Nanobody substitutions against a Phaeodactylibacter DUF3298 and DUF4163 domain-containing protein

The nanobody covered a surface built mainly from beta strands, where acidic side chains lay beside aromatic ones, with loops and short helices at the margins. This surface belonged to the target, a DUF3298 and DUF4163 domain-containing protein from Phaeodactylibacter sp., whose sequence here may be a single domain. All structures and binding effects described here came from prediction, and none was measured.

Target sequence: MNNNRIIFFLLALAFAVGCRPGNKGNQETETQDGQEETPALAFEQQSFSRQSASCEQDSSHCAQVEADYPLAVAGPEEAVRRINDTLNAYLRVSLAVFSPTPEDIPASLDEVASDFLEEYEAIRAEEEDMAGSWGVDLDGEVLYQSDALASIRFSTFSYAGGAHPNSFDYLINFDARTGEVLRLADLVSDTARLKELAEVAFREAREMGPDESLSEAGFFWDGPFALPENYAMTEDGLYLLYNPYEVAAYVMGPTEFSISREQLAGLLKSY

Starting nanobody (VHH): QVQLQESGGGLVQAGGSLRLSCAASGNIFDRRAMGWYRQAPGKEREFVAAIIRAGLQLYADSVKGRFTISRDNAKNTVYLQMNSLKPEDTAVYYCASRTFWYWGQGTQVTVSS

Here is the predicted structure of the unmutated complex.
């Protein structure tokens, strides 16, 4: 199974979600939200658990899908709706381990889980003496929350046989009042300057000197340094994450680091 | 940040057994899949076993049937029971969260012929 499919799907999904909000023709927030007592944004953990038919008879030949993740349960009405629509979409994409394209991902979490579990049972039916157990485990958390912003992490682990498991993190930043997804350009005023700071921090995280070739060290596939697809505002600053396979072979692993609020002084927008 | 500390390695003859332990600190042990990886001299680190939150155990083909992973959430501890050890199992064993990247300092296992 190719992990590049998951990366592409989530990037495309994020762009599609971003294209929706601009089609409303009027300032409905002006007409419906004139009160200063809007509830504060709040999250509660949800759980989801499904297992294959074989688990009841033999836990050593079993497939399971597990997820524990936050949803917004209080806050401005439109923000709660937008945040939860986005989180549910990321949840389905994260658990859709075998879906070949984004348009093939089922709209229901039960069906997404069933695809994984039924594939296990189909393989087991053909190769009875080779089937071990399979698992998908998603852990979601609110990384950081302020009056202006909420940052969510979905961390997914999966194993469906083969040489090694897979893991992938999504980091999503929300405007706490509107529920809109915040991109780097919404968080910092100068992304070119951010890129300069990020390359220094990347090199430090990977124990590289300023003049060492990134491509010779196995990073960025002969291309130039690029900012990661996943990032989050946190209490300490801007957290940046490159997933496995994003900029290097699997054995190199993810790269992660933070740029402190002090280092970002003058660059951070008002979030 | 999760801190991971492995113990229980040592020298053992082929056919013998060892039990490895991994003490985890941090506030999210019981919400994460945990695993064991190993690295032999001159080789890449390889997956051995994982256990997900619900207790499902996952194994690489090379250790299935011989090794058992378990967890004790009350003690924030993951175990690897290794039976029927072979010289090919000689390696430094690492406890890990999120696969290769959040692991301890490792514990040496040496299996003599």
């Amino acid at each position: 199974m190719n992990n590049n499919r998951i990366i592409f799907f989530l990037l495309a999904l994020a762009f599609a979600v971003g294209c929706r909000p601009g089609n409303k023709g009027n300032q409905e927030t002006e007409t419906q939200d004139g009160q200063e007592e809007t509830p504060a944004l709040a999250f509660e953990q949800q759980s989801f658990s499904r297992q294959s038919a074989s688990c009841e008879q033999d836990s050593s030949h079993c497939a399971q899908v597990e997820a524990d993740y936050p949803l917004a349960v209080a806050g401005p009405e439109e923000a709660v709706r937008r945040i939860n629509d986005t989180l549910n979409a990321y949840l389905r994409v994260s658990l859709a381990v075998f879906s070949p394209t984004p348009e093939d991902i089922p709209a229901s979490l039960d069906e997404v889980a069933s695809d994984f579990l039924e594939e296990y049972e189909a393989i087991r039916a053909e190769e009875e003496d080779m089937a071990g157990s399979w698992g998908v485990d998603l852990d979601g958390e609110v990384l950081y929350q302020s009056d202006a912003l909420a940052s969510i992490r979905f961390s997914t682990f999966s194993y469906a046989g083969g040489a090694h498991p897979n893991s992938f993190d999504y980091l999503i930043n929300f405007d706490a009042r509107t529920g809109e997804v915040l991109r780097l350009a919404d968080l910092v005023s100068d992304t070119a300057r951010l890129k300069e700071l990020a390359e220094v921090a990347f090199r430090e995280a990977r124990e590289m000197g300023p003049d060492e070739s990134l491509s010779e060290a196995g990073f960025f596939w002969d291309g130039p340094f690029a900012l990661p697809e996943n990032y989050a505002m946190t209490e300490d600053g801007l957290y940046l994450l490159y997933n496995p396979y994003e900029v290097a072979a699997y054995v190199m692993g993810p790269t992660e680091f933070s740029i402190s609020r002090e280092q970002l002084a003058g660059l951070l927008k008002s979030y | 940040q999760v801190q991971l500390q492995e113990s229980g390695g040592g020298l053992v003859q082929a056919g013998g057994s060892l039990r490895l332990s991994c003490a985890a600190s941090g506030n999210i042990f019981d919400r994460r899949a945990m695993g064991w990886y190993r690295q032999a001299p001159g080789k890449e680190r390889e997956f051995v076993a994982a256990i997900i939150r619900a207790g499902l155990q996952l194994y690489a083909d090379s250790v299935k049937g011989r090794f058992t992973i378990s967890r004790d959430n009350a003690k924030n501890t993951v175990y690897l029971q290794m039976n029927s050890l072979k010289p090919e199992d000689t390696a430094v064993y690492y406890c890990a969260s999120r696969t290769f990247w959040y692991w301890g300092q490792g514990t040496q296992v040496t299996v003599s012929s």

Residues were numbered sequentially along each chain, without an antibody numbering scheme. Each trial altered the template, meaning the best binder so far, and was compared with it.

Trial 1 made Y59Q in CDR2, where the binder's Tyr59 hydrogen-bonded through its backbone to the target's Tyr159. Computed binding stayed about level, and the template was kept. Gln59 only grazed Tyr159, which suggested that neither the ring nor that bond was essential.

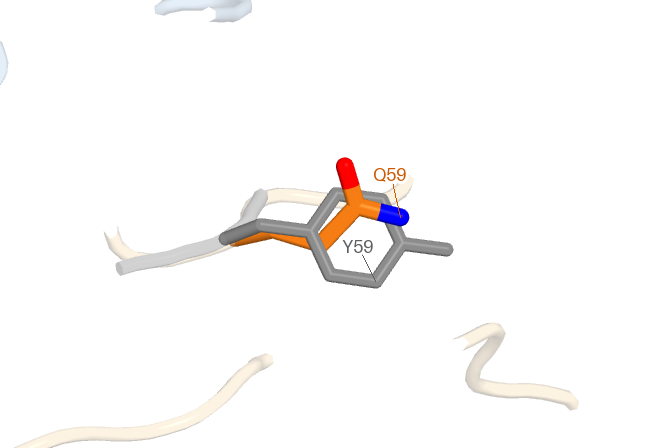
Y59Q, with no target residue near enough to draw; close-ups show the old side chain in gray, the new one in orange and target residues in blue. Each close-up shows one of several predicted models, with close polar atoms joined by dashes; the text goes by what most predictions agree on, which may be fewer bonds.

Trial 2 introduced T99G in CDR3, removing a threonine that hydrogen-bonded to the target's Ser167. The predicted effect was positive, and this design became the template. Gly99 made only faint contact with the target's Phe157 and Ser167. Losing a bond did not explain the gain, but shedding a branched side chain may have let the loop settle more comfortably.

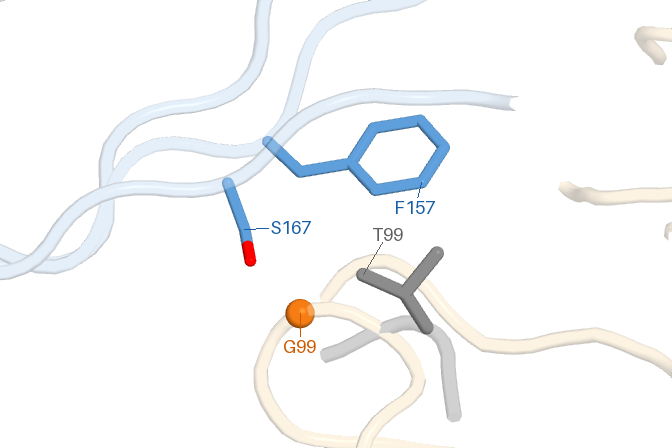
T99G beside the target's Phe157 and Ser167, with the old binder laid onto the new pose.

In trial 3, A33M lengthened a CDR1 alanine that rested against the target's Asp137 and Phe157. Predicted binding hardly moved, so the substitution was dropped. Met33 touched Phe157 but no longer Asp137, and its extra length found no new partner.

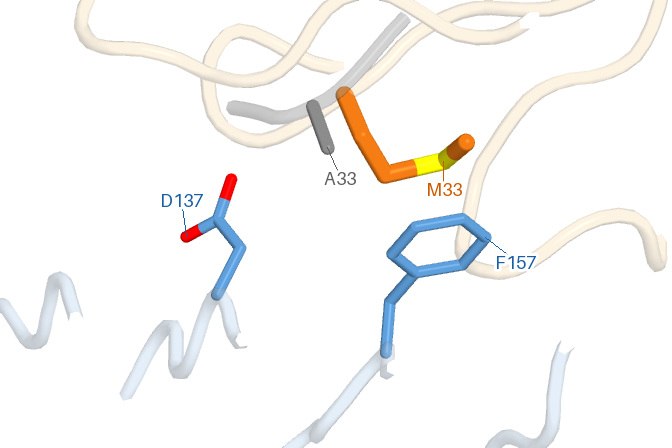
A33M with the target's Asp137 and Phe157.

Trial 4 tested W101Y in CDR3, where the tryptophan lay against the target's Pro244, Tyr250, Gly253 and Pro254. The predicted effect was neutral, and the template stood. Tyr101 met the target's Ser167, Asp169 and Pro254 and hydrogen-bonded to Asn243, while the binder's Tyr102 lost its bond to the target's Glu256. The new contacts apparently balanced those given up.

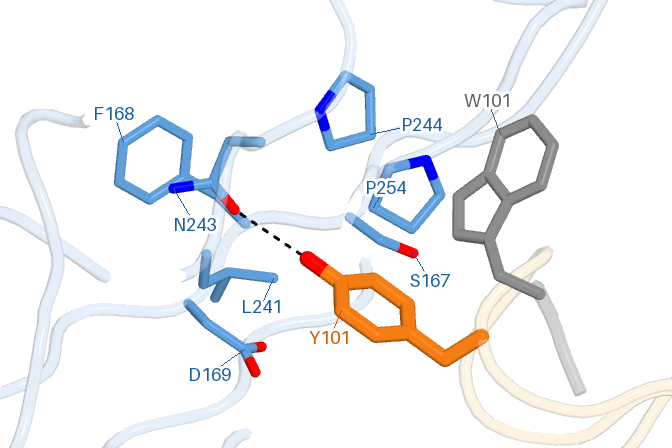
W101Y among target residues including Ser167, Asp169, Asn243, Pro244 and Pro254.

Trial 5 combined R31V/L56S/L58G. Arg31 in CDR1 had no lasting partner. In CDR2, Leu56 touched the target's Cys62, Gln64 and Ser133, and Leu58 spread across Ser133, Trp134, Gly135, Phe157 and Tyr159. Computed binding went down sharply, and the set was discarded. Val31 also lacked a partner, Ser56 hydrogen-bonded to the target's Gln64 and the backbone of Trp134, and Gly58 merely brushed Ser133 and Tyr159. New polar bonds probably could not repay the lost hydrophobic cover, although no single substitution could be blamed.

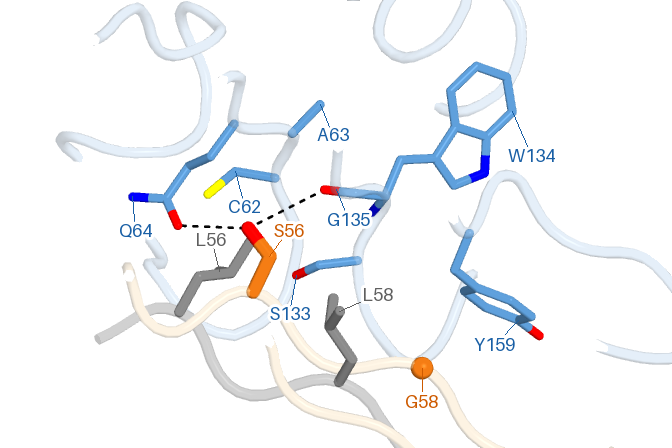
L56S/L58G with target residues including Gln64, Ser133, Trp134 and Tyr159.

Trial 6 made L58V alone, shortening the leucine that spanned the target's Ser133 to Gly135, Phe157 and Tyr159. The change was expected to hurt and was not kept. Val58 retained Ser133, Phe157 and Tyr159 but fell short of Trp134 and Gly135. In this pose, leucine's reach seemed to matter more than a salt bridge that appeared between the binder's Arg31 and the target's Asp68.

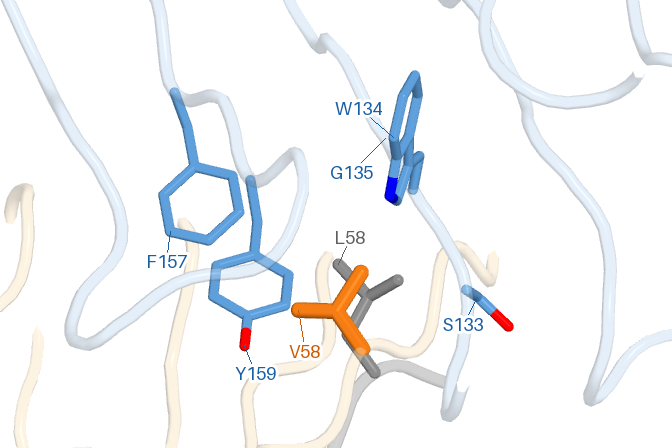
L58V with the target's Ser133, Trp134, Gly135, Phe157 and Tyr159.

In trial 7, R31K exchanged a CDR1 arginine that had no consistent hold on the target. Computed binding was essentially unchanged, as was the template. Lys31 found no partner either, as might be expected of a similar side chain at an unengaged position.

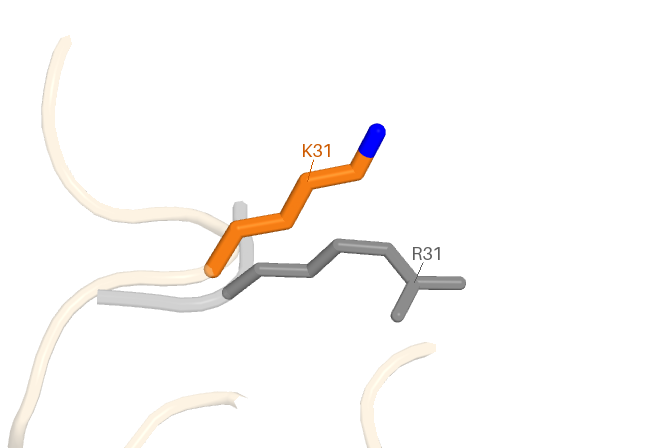
R31K, with no target residue near enough to draw.

Trial 8 placed W101R where the tryptophan covered the target's Pro244, Tyr250, Gly253 and Pro254. The predicted effect was negative, so tryptophan stayed. Arg101 formed salt bridges with the target's Asp169 and Glu256 and a hydrogen bond with Tyr239, but it also approached the target's Arg153, and the binder's Tyr102 lost its bond to Glu256. In this template, charge repulsion and lost packing may together have outweighed the new pairs.

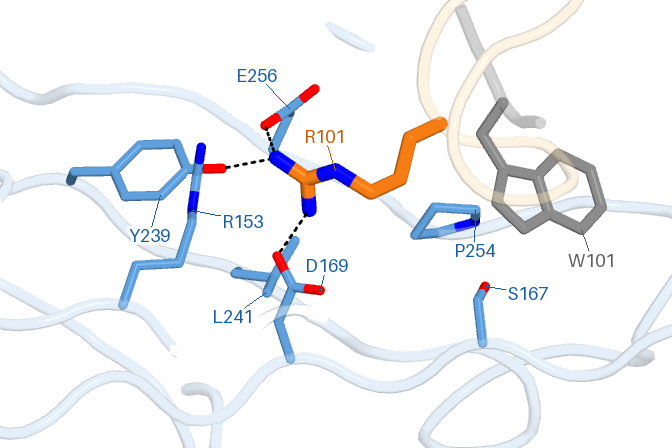
W101R with target residues including Arg153, Asp169, Tyr239 and Glu256.

Trial 9 made R53G in CDR2, removing an arginine that formed salt bridges with the target's Asp137 and Asp139. Computed binding went up, and the design became the new template. Gly53 lay only loosely by the target's Glu66 and Asp137, but the binder's Arg32 now pressed against Asp137 and formed a salt bridge with it. The two arginines may have competed for this acidic patch, or glycine may have eased the turn. The gain came even though the binder's Asp30 now sat near the target's similarly charged Asp139.

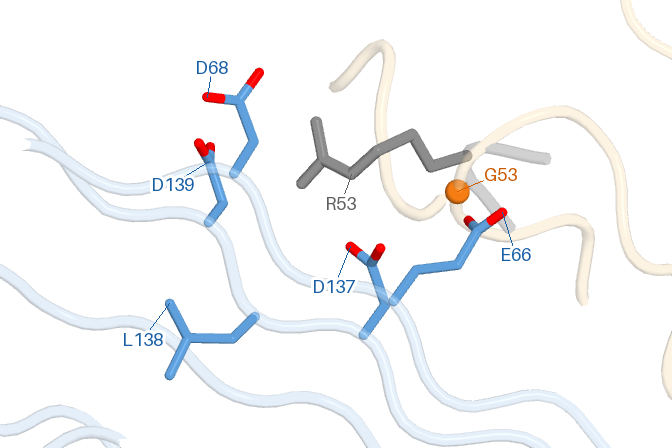
R53G with target residues including Glu66, Asp137 and Asp139.

Trial 10 joined A54D/L58V/G99S. The backbones of Ala54 and Gly99 hydrogen-bonded to the target's Glu66 and Ser167, respectively, and Leu58 now touched Ser133, Trp134 and Tyr159. The predicted effect was negligible, and none was carried forward. Asp54 kept its backbone bond but put negative charge beside Glu66, and Ser99 only skimmed the target's Ser155 and Asp169. Val58 held the same partners as leucine, so the earlier cost of valine may have depended on the pose or been offset here by the other changes.

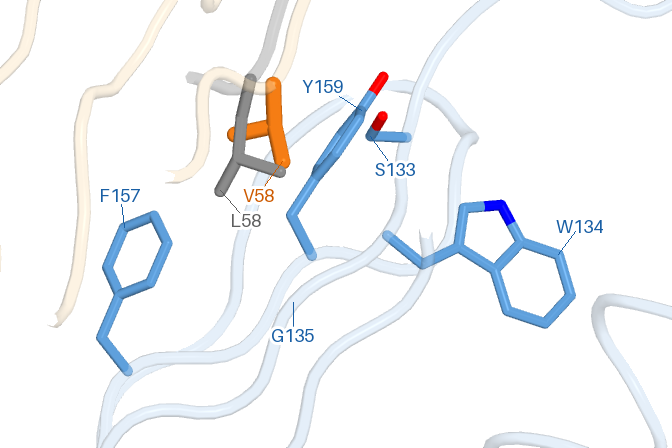
L58V with the target's Ser133, Trp134, Gly135, Phe157 and Tyr159.

Trial 11 brought together F29H/R31N/F100E. Phe29 and Arg31 in CDR1 had no stable partners, while Phe100 in CDR3 leaned on the target's Phe157. This combination was expected to help, and it was adopted as the template. His29 hydrogen-bonded to the target's Asp139 and lay against Asp139 and Glu141, while Asn31 stayed unengaged. Glu100 rested on the target's Tyr250 and hydrogen-bonded to it and to Ser167. The binder's Arg98 also gained a salt bridge to the target's Glu141. A donor facing acids and a carboxylate facing hydroxyls were both plausible matches, but their contributions could not be separated.

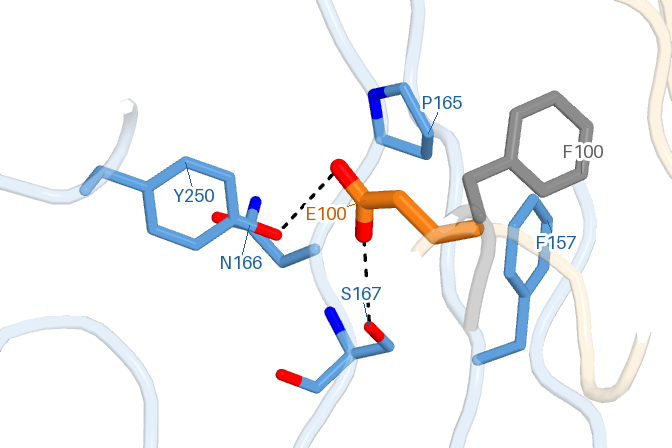
F100E with target residues including Phe157, Ser167 and Tyr250.

In trial 12, L56F enlarged a CDR2 leucine that by then touched only the target's Gln64. The prediction showed no real change in binding, and leucine was retained. Phe56 reached the target's Cys62, Ala63, Gln64 and Ser133. This margin evidently had room for a ring, but the wider contact seemed to add little.

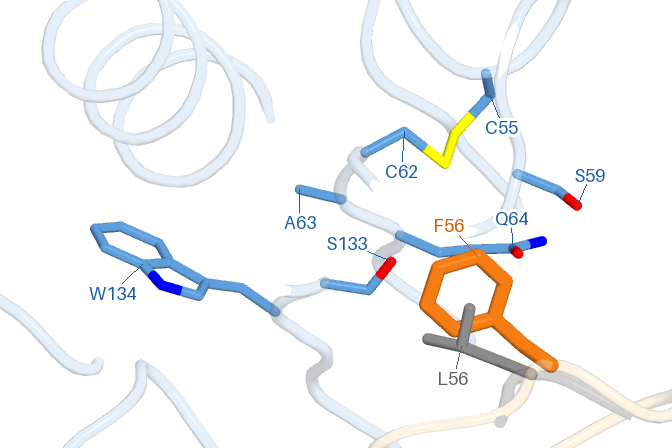
L56F with target residues including Cys62, Ala63, Gln64 and Ser133.

Trial 13 tried W101L, replacing a tryptophan that now hydrogen-bonded to the target's Ser167 and covered Pro244, Tyr250, Val251, Gly253 and Pro254. Computed binding held steady, and the template remained. Leu101 touched the target's Pro254 and Glu256, while the binder's Ala33 and Phe47 gained contact with the target's Phe157 and His164, respectively. Those gains may have compensated, and the large ring appeared less necessary than its footprint implied.

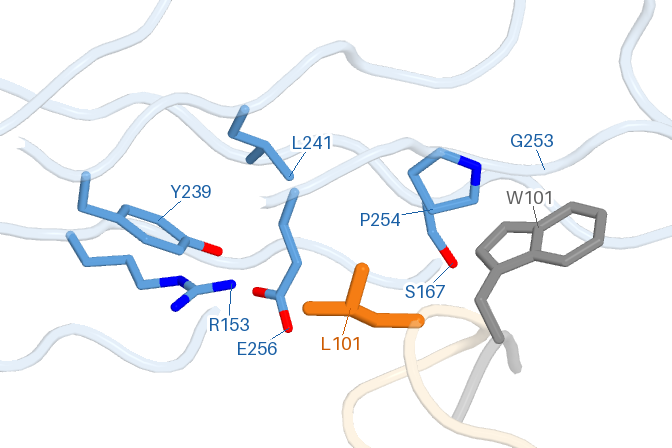
W101L with target residues including Ser167, Gly253, Pro254 and Glu256.

Trial 14 made R98K in CDR3, where the arginine formed a salt bridge with the target's Glu141, hydrogen-bonded to Ser155 and lay against the positively charged Arg153. The swap was expected neither to help nor to hurt, and it was left out. Lys98 kept the Ser155 bond and remained near Arg153 but lost Glu141, suggesting that this salt bridge contributed little on balance.

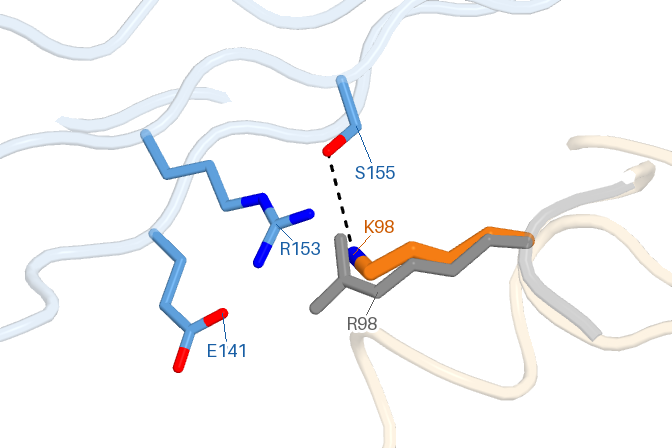
R98K with the target's Glu141, Arg153 and Ser155.

Trial 15 combined G53E/Y59T/W101R. Gly53 lightly touched the target's Glu66 and Asp137, Tyr59 grazed Tyr159, and Trp101 bonded to Ser167 while covering the patch around Tyr250 and Pro254. Computed binding went down, and the set was not adopted. Glu53 made a backbone hydrogen bond to Asp137, and Thr59 remained marginal. Arg101 again paired with the target's Asp169 and Glu256 close to Arg153, and the binder's Glu100 lost its bond to the target's Ser167. Either the added acid beside an acidic patch or the crowded positive charge could have contributed.

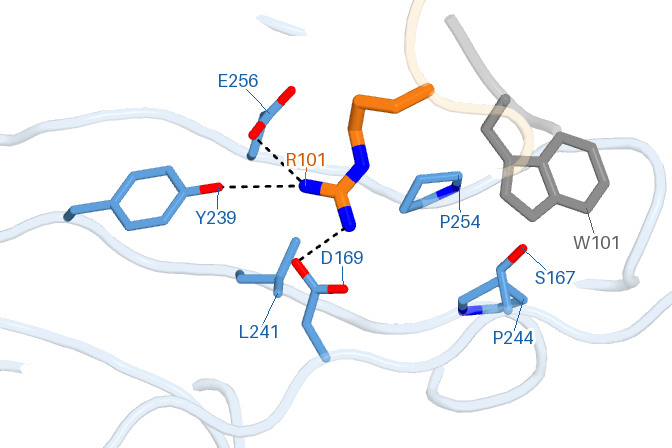
W101R with target residues including Ser167, Asp169, Tyr239, Pro254 and Glu256.

Trial 16 made R32V/G53P/G99L. Arg32 lay across the target's Asp137 and Asp139, forming a salt bridge with the former. Gly53 was in slight contact with Glu66 and Asp137, as was Gly99 with Phe157. The predicted effect was strongly negative, and the template was kept. Val32 had no lasting contact, Pro53 pressed on Asp137, and Leu99 met the target's Phe157 and Pro165. The binder's His29 also stopped resting against the target's Asp139. Losing the salt bridge and filling both glycine positions were plausible causes that this trial could not distinguish.

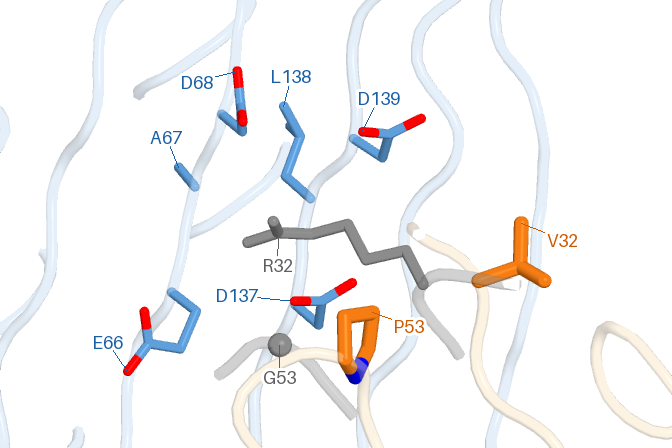
R32V/G53P with target residues including Glu66, Asp137 and Asp139.

Trial 17 tested M34I/R98G/W101R. Met34 in CDR1 did not engage the target, Arg98 contacted its Glu141, Arg153 and Ser155, and Trp101 bonded to Ser167 and covered the Tyr250 and Pro254 patch. Computed binding came out about even, leaving the template in place. Ile34 and Gly98 had no stable partners, while Arg101 formed salt bridges with the target's Asp169 and Glu256 and touched Pro254, still near Arg153. Removing the binder's Arg98 may have relieved enough positive charge to make Arg101 tolerable, though that was not tested separately.

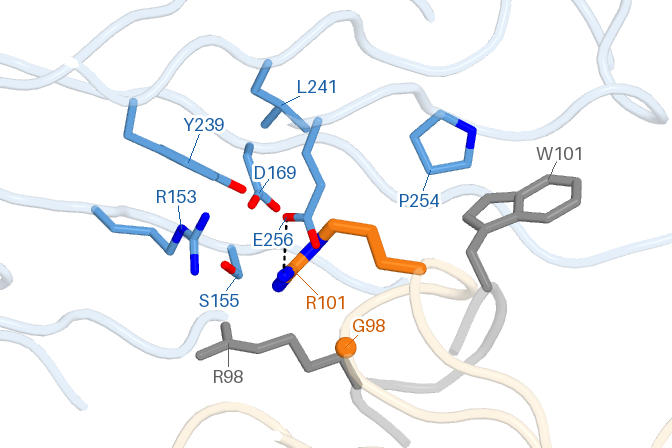
R98G/W101R with target residues including Arg153, Ser155, Asp169 and Glu256.

The best design overall came from trial 11 and carried F29H/R31N/R53G/T99G/F100E. Its predicted binding was far better than that of the starting nanobody, and its interface was modelled with confidence.

Final sequence: QVQLQESGGGLVQAGGSLRLSCAASGNIHDNRAMGWYRQAPGKEREFVAAIIGAGLQLYADSVKGRFTISRDNAKNTVYLQMNSLKPEDTAVYYCASRGEWYWGQGTQVTVSS

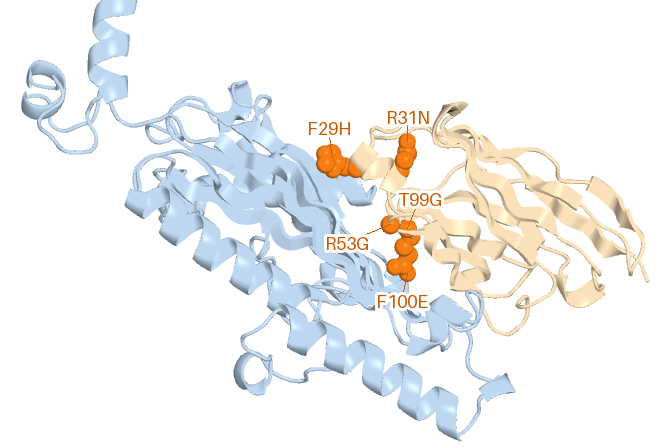
The final complex, with the target in pale blue, the binder in pale orange and side chains that differ from the start as orange spheres.

The predictions favored hydrophobic cover over the target's Ser133 to Gly135, Phe157, Tyr159 and Pro165, supplied by the binder's Tyr37, Phe47, Ala50, Ile52 and Leu58, with leucine the safer choice at 58. At the target's acidic Asp137, Asp139 and Glu141, they favored positive or hydrogen-donating partners such as the binder's Arg32 and His29. The target's Ser167 and Tyr250 suited an acceptor such as the binder's Glu100, although His29 and Glu100 were only tested within a group. The clearest individual preferences were for glycine at binder positions 53 and 99.

Binder position 101, beside the target's Pro254, accepted tryptophan, tyrosine or leucine, and the substitutions tried singly at 31, 33, 56, 59 and 98 made little predicted difference. The predictions argued against stripping both CDR2 leucines, against replacing Arg32 while filling the two glycine positions, and against arginine at 101 while the binder's Arg98 remained near the target's Arg153.